# A nanobody against an IS110 family transposase

The target is an IS110 family transposase from Lactobacillales, possibly a single domain of it.

Target sequence: MSIVFGIDVSSRDSSVCVLQSGATREYKITNDTIGFKTLLIDLKEYAEHPQIILEATGVYSRRITRFLDEYDYDYVLLNPLERVWIL

Starting nanobody, numbered sequentially along the chain: QVQLVETGGGLVQPGGSLRLSCTASGFTVSDRIMTWYRQAPGKQRELVAVIISGGDRTNYTDSVRGRFTISRDNTKNMVYLQMNSLKPEDTAVYYCNVNGYKSWGQGTQVTVSS

In silico complex, binder last:
Amino acid sequence: MSIVFGIDVSSRDSSVCVLQSGATREYKITNDTIGFKTLLIDLKEYAEHPQIILEATGVYSRRITRFLDEYDYDYVLLNPLERVWIL
Amino acid sequence: QVQLVETGGGLVQPGGSLRLSCTASGFTVSDRIMTWYRQAPGKQRELVAVIISGGDRTNYTDSVRGRFTISRDNTKNMVYLQMNSLKPEDTAVYYCNVNGYKSWGQGTQVTVSS
Repeated sequence: MSIVFGIDVSSRDSSVCVLQSGATREYKITNDTIGFKTLLIDLKEYAEHPQIILEATGVYSRRITRFLDEYDYDYVLLNPLERVWIL
Repeated sequence: QVQLVETGGGLVQPGGSLRLSCTASGFTVSDRIMTWYRQAPGKQRELVAVIISGGDRTNYTDSVRGRFTISRDNTKNMVYLQMNSLKPEDTAVYYCNVNGYKSWGQGTQVTVSS
């Protein structure tokens, strides 16, 4: 099963895009405990851990990566000079 | 058990080419986000290239864009890094990785030198 969460991290919020079987759905979360728990509920809908790719600049990724590490989700962190949304 | 084995490194002159291979077992590469990282002596490991599941979408660090190409062969369950126009700055141990897993293989040494 190929489920990919693409997360475009900004300073106050993050845009989440979920790709499943060629279809996408999108939503936003705040970069705080409330927003991260919303993301966690969505991640836990899948028996296998979804694949996660984060696009972030500098320090803005620290809260979400700390959260994902706490719940033992692996992720790929893109730290590009050129912002290209891969999903 | 997930295993990744990197091969294809070597000594090459500036301007030369190499193709690195990543042999995967315990999972299917077509279903996964696959990456290449590299680590030069005294430096932190850095992302080089990524290929995402669900298509052939790729991205590269700026220093290799236009020179390196990540690809995969689903029939052989392998991932490749074609490296062209190599520079001394590309000298590093190269690692492939799956899903951002924190476990690393031995890597393969690439040395670009006259």

Nothing here rests on measurement; every structure and every effect on binding is predicted.

## CDR1 and CDR3 beside target Gln51 and Asp74

The first design is D31Y+R32M, in CDR1. In the starting nanobody, our initial reference, the Asp31 backbone hydrogen-bonds to target Gln51, a strand residue that Arg32 only grazes. Introduced together, these mutations severely compromise predicted affinity. The binder no longer settles into a reliable pose, so there are no new contacts to interpret and neither mutation can be singled out.

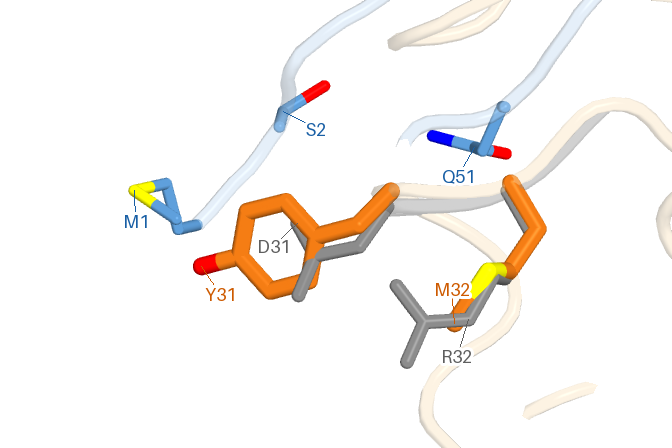
D31Y+R32M laid onto the earlier pose near target Met1, Ser2 and Gln51, with old side chains gray, new ones orange and target residues blue. The close-ups each come from a single predicted structure, whose polar contacts are dashed; only those that persist from model to model count as bonds in the text.

Y101D replaces a CDR3 tyrosine that rests against target Asp74. It lowers predicted affinity sharply. Asp101 puts one carboxylate beside another, and the likely repulsion seems to outweigh a new contact between binder Ile52 and target Trp85.

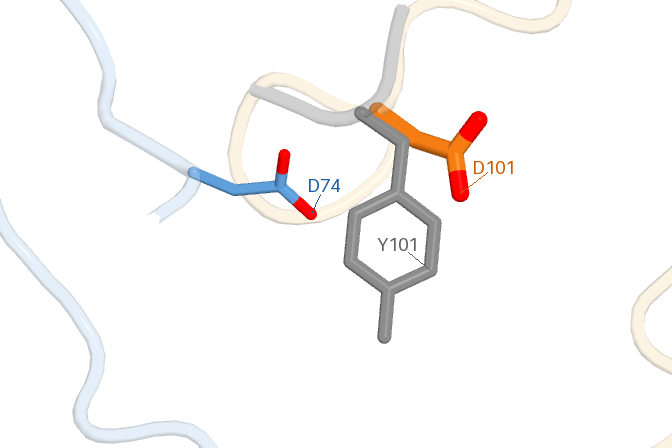
Y101D beside target Asp74.

N59M+Y101N changes the same tyrosine along with Asn59 of CDR2, which brushes target Leu78, Val84 and Ile86. With this pair, the binder is expected to grip the target less well. Met59 lies against target Trp85 and Asn101 hydrogen-bonds to target Asp74. A neutral amide avoids the charge clash but may not make up for the lost ring, though the methionine could also be costly.

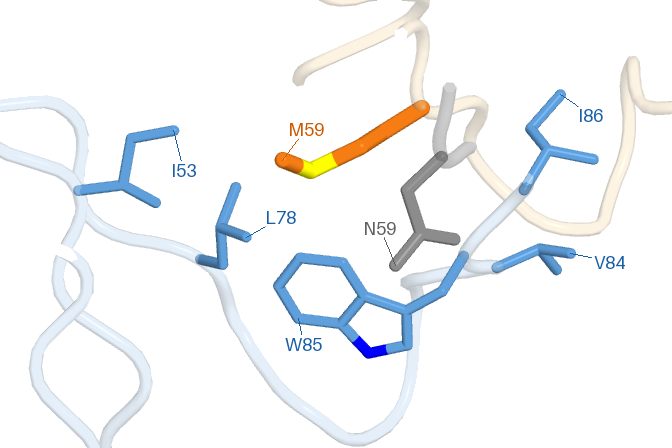
N59M among target Ile53, Leu78, Val84, Trp85 and Ile86.

## CDR2 and the two ends of the target chain

I52L+G55D alters two CDR2 residues: Ile52 nestles against target Ile86 and Leu87, while Gly55 has no lasting partner. The resulting affinity is predicted to be much poorer, and no dependable pose emerges. Different branching at 52 could spoil the fit, or the loop may need a flexible glycine at 55; this design cannot distinguish the two.

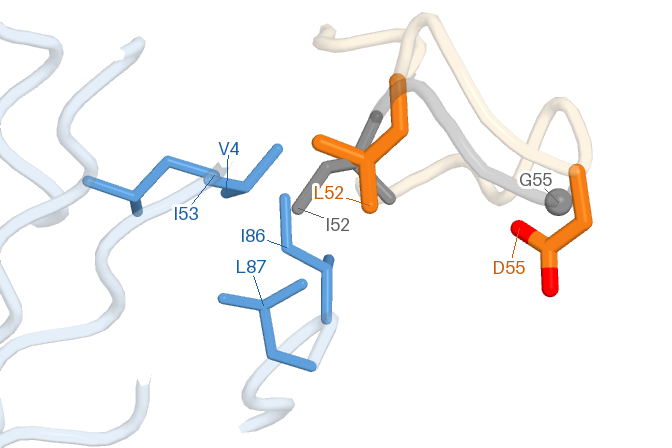
I52L+G55D with target Val4, Ile53, Ile86 and Leu87.

S53Q lengthens a CDR2 serine that hydrogen-bonds to target Ser2. Its effect is to raise computed affinity. Gln53 now leans on Val4 in a target strand, and binder Asn59 picks up a hydrogen bond to the backbone of target Arg83. The longer side chain probably reaches surface that serine cannot while remaining polar. This design becomes the reference.

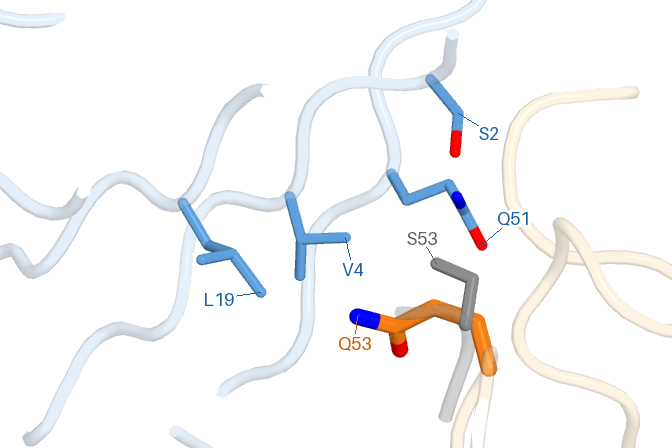
S53Q near target Ser2, Val4, Leu19 and Gln51.

## Binder Arg32 and the surrounding loops

Next comes R32S+N59Y. In the new reference, Arg32 hydrogen-bonds to the backbone of target His49 and lies along Gln51. Binder Asn59 bonds to the target backbone at Glu82 and Arg83 and touches Val84. With both replaced, the modelled grip is far weaker. Ser32 hardly reaches target Gln51, while Tyr59 meets target Leu78 and bonds to Glu82. Binder Thr35 and Leu47 both leave target Val76, so the damage may extend beyond the mutated sites.

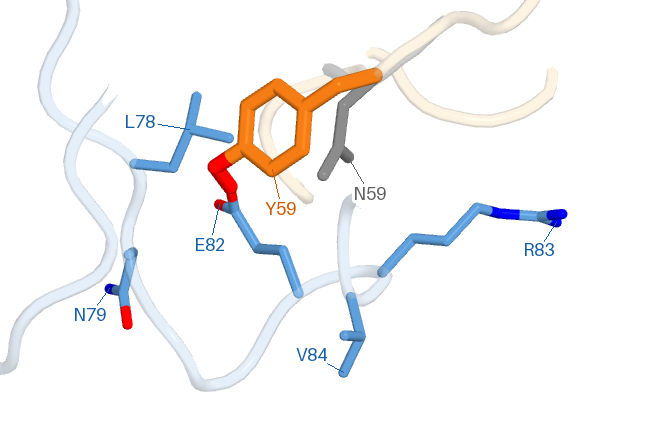
N59Y with target Leu78, Asn79, Glu82, Arg83 and Val84.

R32K+Q53S swaps that arginine for lysine and turns Gln53, which sits on target Val4, back into serine. The combination compromises predicted affinity. Ser53 returns to target Ser2, and Lys32 only skims Gln51, without the bond to His49. Undoing a favorable mutation plausibly explains some of the loss, leaving the cost of lysine uncertain.

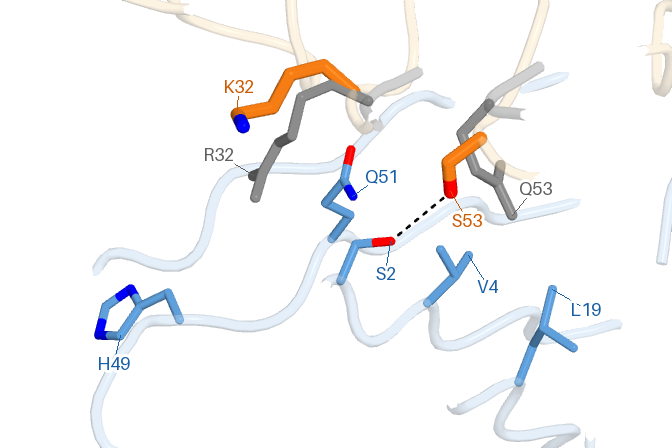
R32K+Q53S near target Ser2, Val4, Leu19, His49 and Gln51.

R32Y+R57W makes aromatics of both Arg32 and the CDR2 residue Arg57, which lies against target Trp85 and bonds to its backbone. This lowers expected affinity greatly. The binder shifts, with Trp57 on target Ile53 and Leu78 and Tyr32 scarcely meeting Gln51. The backbone bond from binder Asp31 to target Gln51 is lost, suggesting that the new hydrophobic contact comes at the expense of the original alignment.

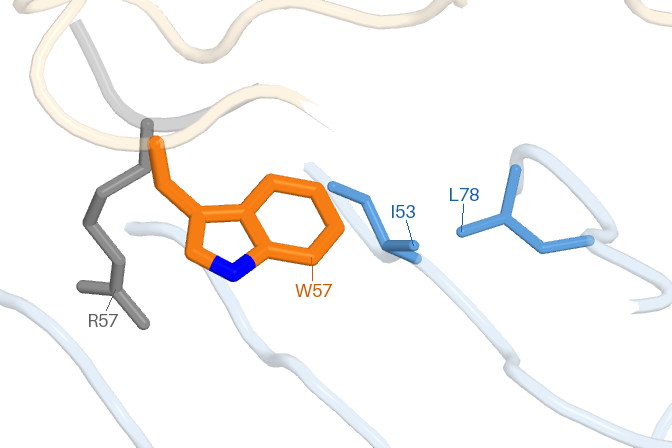
R57W with target Ile53 and Leu78, the old binder laid onto the new pose.

R32W+Y101A removes two partners of target His49, since Tyr101 also rests there in this reference. With these mutations, the binder is predicted to hold on far less well. Trp32 still covers target Gln51 but lacks the bond to His49, and Ala101 makes only glancing contact with target Asp74. Binder Asn99 loses its hydrogen bonds to target Ile52 and Asp74, which points to a loosened CDR3.

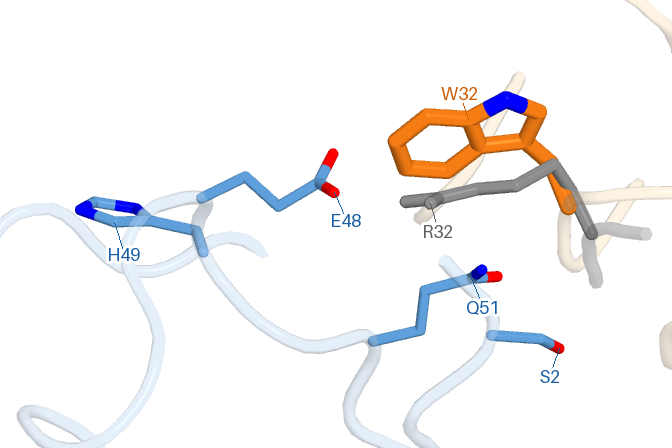
R32W beside target Ser2, Glu48, His49 and Gln51.

## CDR2 between target Leu19 and Leu78

G54V+N59Y changes Gly54, which has no persistent contact, and Asn59, which bonds to the target backbone at Glu82 and Arg83. Introduced into the binder, the pair improves predicted affinity. Val54 finds target Leu19, while Tyr59 lies on target Leu78 and bonds to the Asn79 backbone. Covering these leucines probably outweighs binder Gln53 leaving target Val4. N59Y also appeared in a much poorer design, so context matters and neither mutation earns sole credit. Both are carried into the new reference.

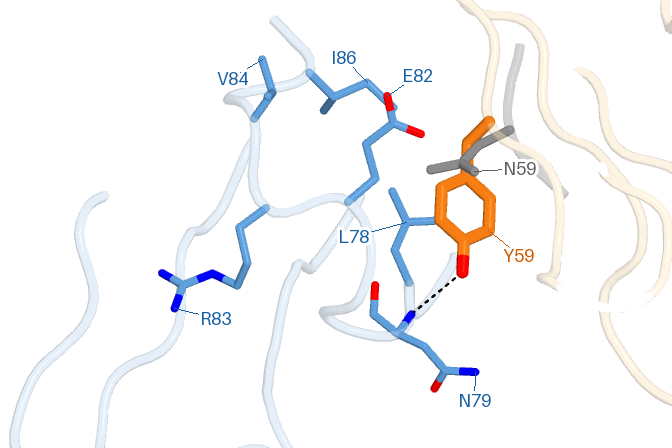
N59Y among target Leu78, Asn79, Glu82, Arg83, Val84 and Ile86.

## CDR3 against target His49 and Asp74

Y101N now appears alone, removing the ring that rests on target His49. It reduces computed affinity. Asn101 hydrogen-bonds to target Asp74, but binder Asn99 loses its own bond to that residue, and binder Arg32 releases the His49 backbone. The new hydrogen bond looks like a poor trade for those already there.

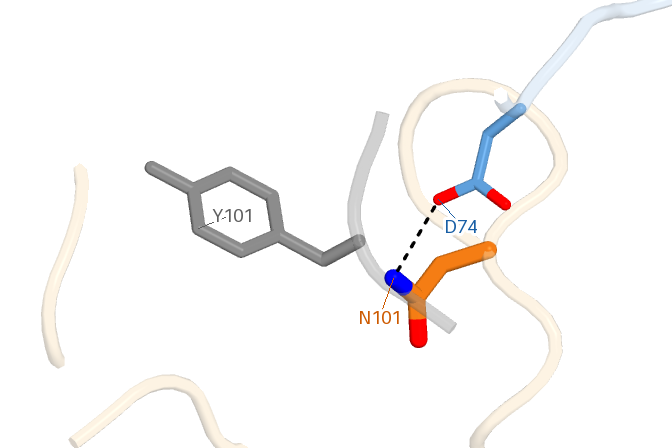
Y101N beside target Asp74, the old binder laid onto the new pose.

G100A adds a methyl group to a glycine whose backbone hydrogen-bonds to target His49 and Asp74. With it, the predicted grip is much worse. Ala100 makes neither bond, and binder Arg32 comes away from target His49 and Gln51. The loop likely needs either the close approach or the backbone angles that glycine allows.

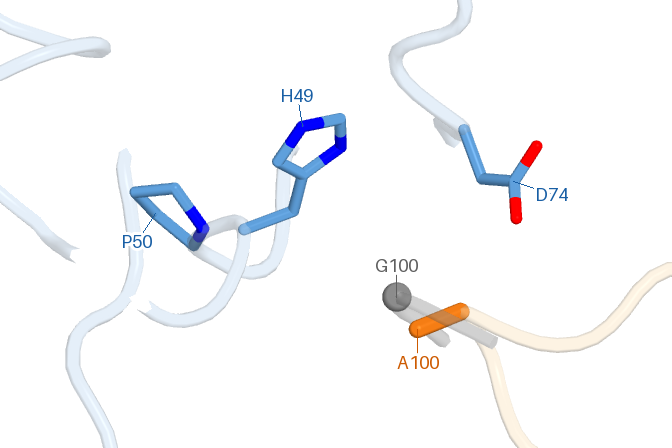
G100A with target His49, Pro50 and Asp74.

D31N+G100K changes that glycine together with Asp31, whose backbone bonds to target Ser2 and Gln51. The modelled affinity is heavily compromised. Lys100 forms a salt bridge with target Asp72, but the binder moves, Asn31 keeps only the Gln51 bond, and Arg32 again loses its partners. An attractive charge pair apparently cannot pay for the rearrangement, consistent with a need for glycine at 100.

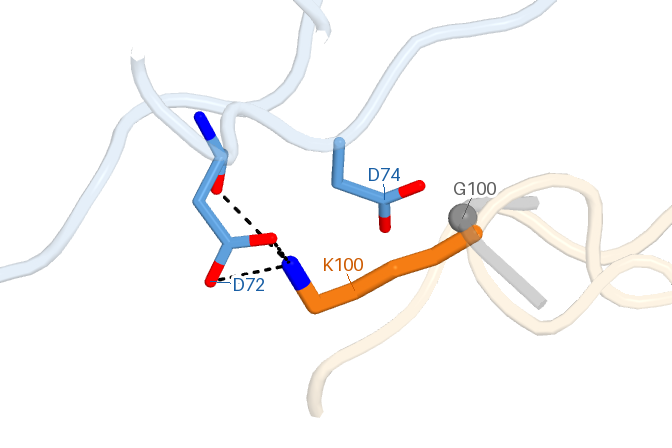
G100K with target Asp72 and Asp74, the old binder laid onto the new pose.

## The target strand at Val76 and Leu78

T35V+Y101R replaces Thr35 of CDR1, which sits on target Val76, and Tyr101, which sits on target His49. Together they raise predicted affinity. Val35 stays on Val76, joined by binder Ile33, and framework Leu47 meets target Leu78, although binder Arg32 loses its hold. Exchanging a hydroxyl for a methyl should suit this nonpolar strand. Arg101 only grazes target Asp74, but its charge may suit the acidic surroundings. The contributions cannot be separated, and both mutations enter the reference.

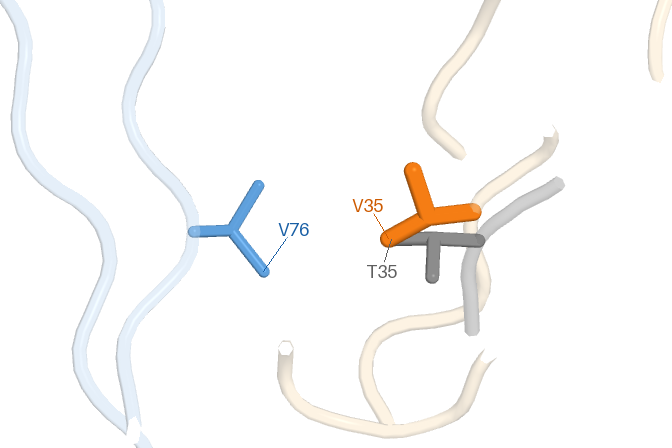
T35V against target Val76.

V50I enlarges a CDR2 valine in light contact with target Ile53, Val76 and Leu78. With this mutation, the binder is expected to grip far more weakly. Ile50 reaches Leu78, but binder Ile33 and Val35 lose Val76, and binder Leu47 loses Leu78. The extra carbon seems to prop its neighbors away from the strand.

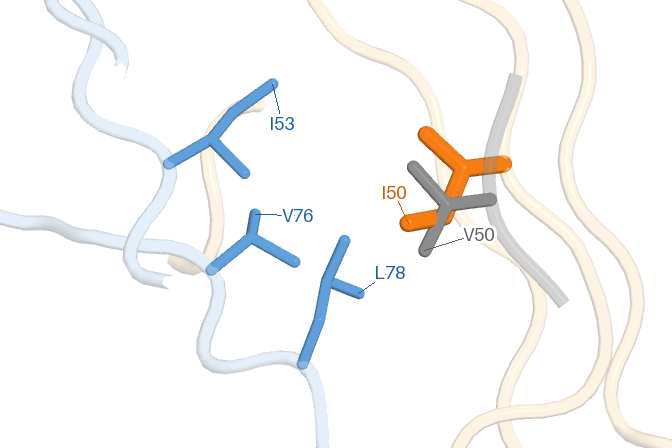
V50I among target Ile53, Val76 and Leu78.

V35K puts lysine where valine touches target Val76. Introduced alone, it gives a drastically poorer predicted affinity. No convincing pose remains, probably because a long, charged side chain has neither room nor a compensating partner on this hydrophobic spot.

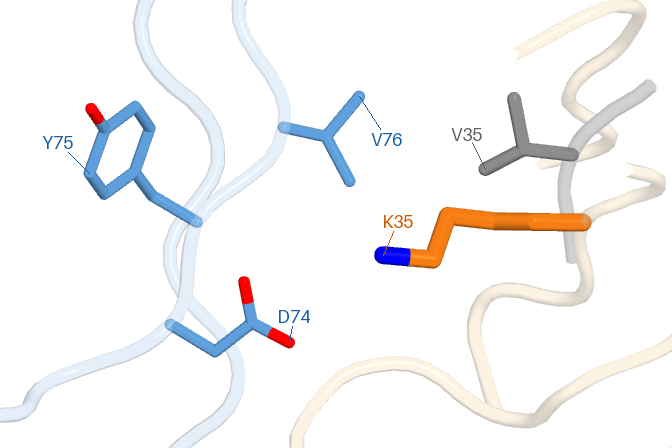
V35K near target Asp74, Tyr75 and Val76.

## Around target Gln51 and Tyr75

R32Q replaces an arginine that by now only brushes target Gln51. It leaves computed affinity about unchanged. Gln32 and binder Gln53 both gain hydrogen bonds to Gln51, while binder Ile33 loses its backbone bond there and its contact with target Val76. Gains and losses appear to cancel, and the reference keeps Arg32.

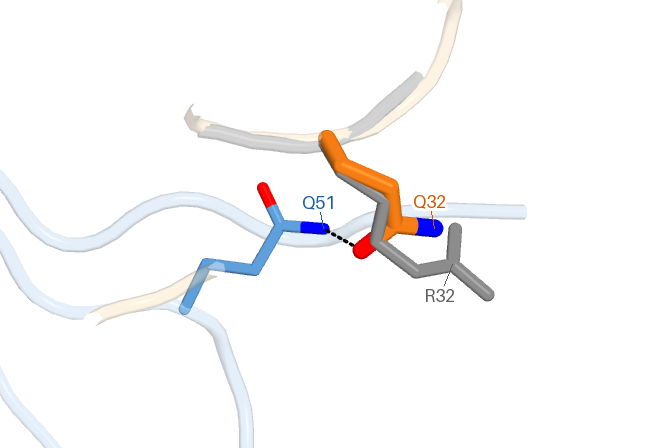
R32Q beside target Gln51.

G100N alters the CDR3 glycine, which in this reference lightly touches target Asp74, Tyr75 and Val76. With asparagine there, the modelled hold is much weaker. Asn100 finds no stable partner, and binder Ile33, Ile52 and Tyr59 lose contacts with target Val76, Ile86 and Pro80, respectively. Such distant losses suggest that glycine helps seat the whole binder.

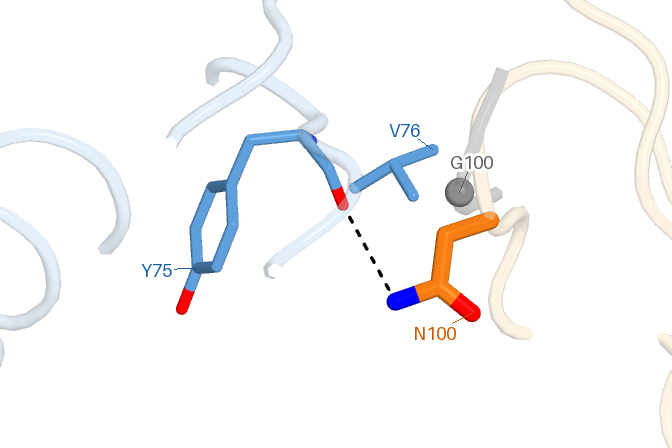
G100N near target Tyr75 and Val76.

Y59N+N99M removes the tyrosine lying across target Leu78 and Pro80 and the CDR3 asparagine resting on target Gln51. The pair severely compromises predicted affinity, and no trustworthy pose is found. Losing support at two separate sites is a plausible cause, but there are no contacts to show which matters more.

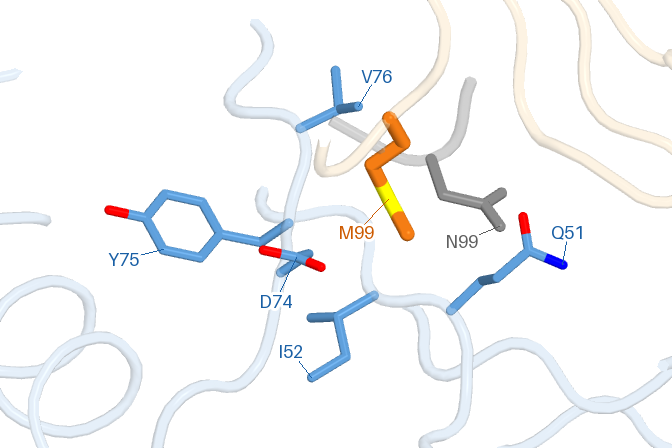
N99M with target Gln51, Ile52, Asp74, Tyr75 and Val76.

## The interface as a whole

The best design is T35V+S53Q+G54V+N59Y+Y101R, predicted to bind far better than the starting nanobody through a confidently modelled interface.

Final sequence: QVQLVETGGGLVQPGGSLRLSCTASGFTVSDRIMVWYRQAPGKQRELVAVIIQVGDRTYYTDSVRGRFTISRDNTKNMVYLQMNSLKPEDTAVYYCNVNGRKSWGQGTQVTVSS

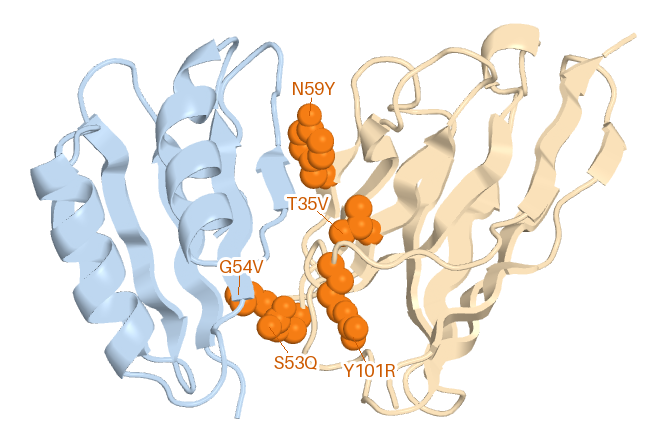
The final complex, with the target pale blue, the binder pale orange and side chains that differ from the start as orange spheres.

The predictions favor closely fitted hydrophobic side chains over the target's nonpolar surface: binder Ile33 and Val35 on Val76, Leu47 and the Tyr59 ring on Leu78, Val54 on Leu19, and Ile52 on Ile86. Polar contacts surround these. The backbones of binder residues 31 and 33 bond to target Gln51, with Asn99 alongside; binder Gln53 reaches target Ser2, and binder Arg57 holds the target's C-terminal backbone. In CDR3, they favor glycine at 100 and positive charge nearby, with Lys102 pairing with target Asp69 and Asp74.

They argue against an acid or a small amide at binder position 101, any side chain at 100, lysine at 35 and extra bulk at 50. Position 32 accepts glutamine in the final background, though every paired change involving it fares worse. Above all, they favor additions that leave the binder seated on target Gln51 and Val76, since a new hydrogen bond or salt bridge seldom repays disturbing that fit.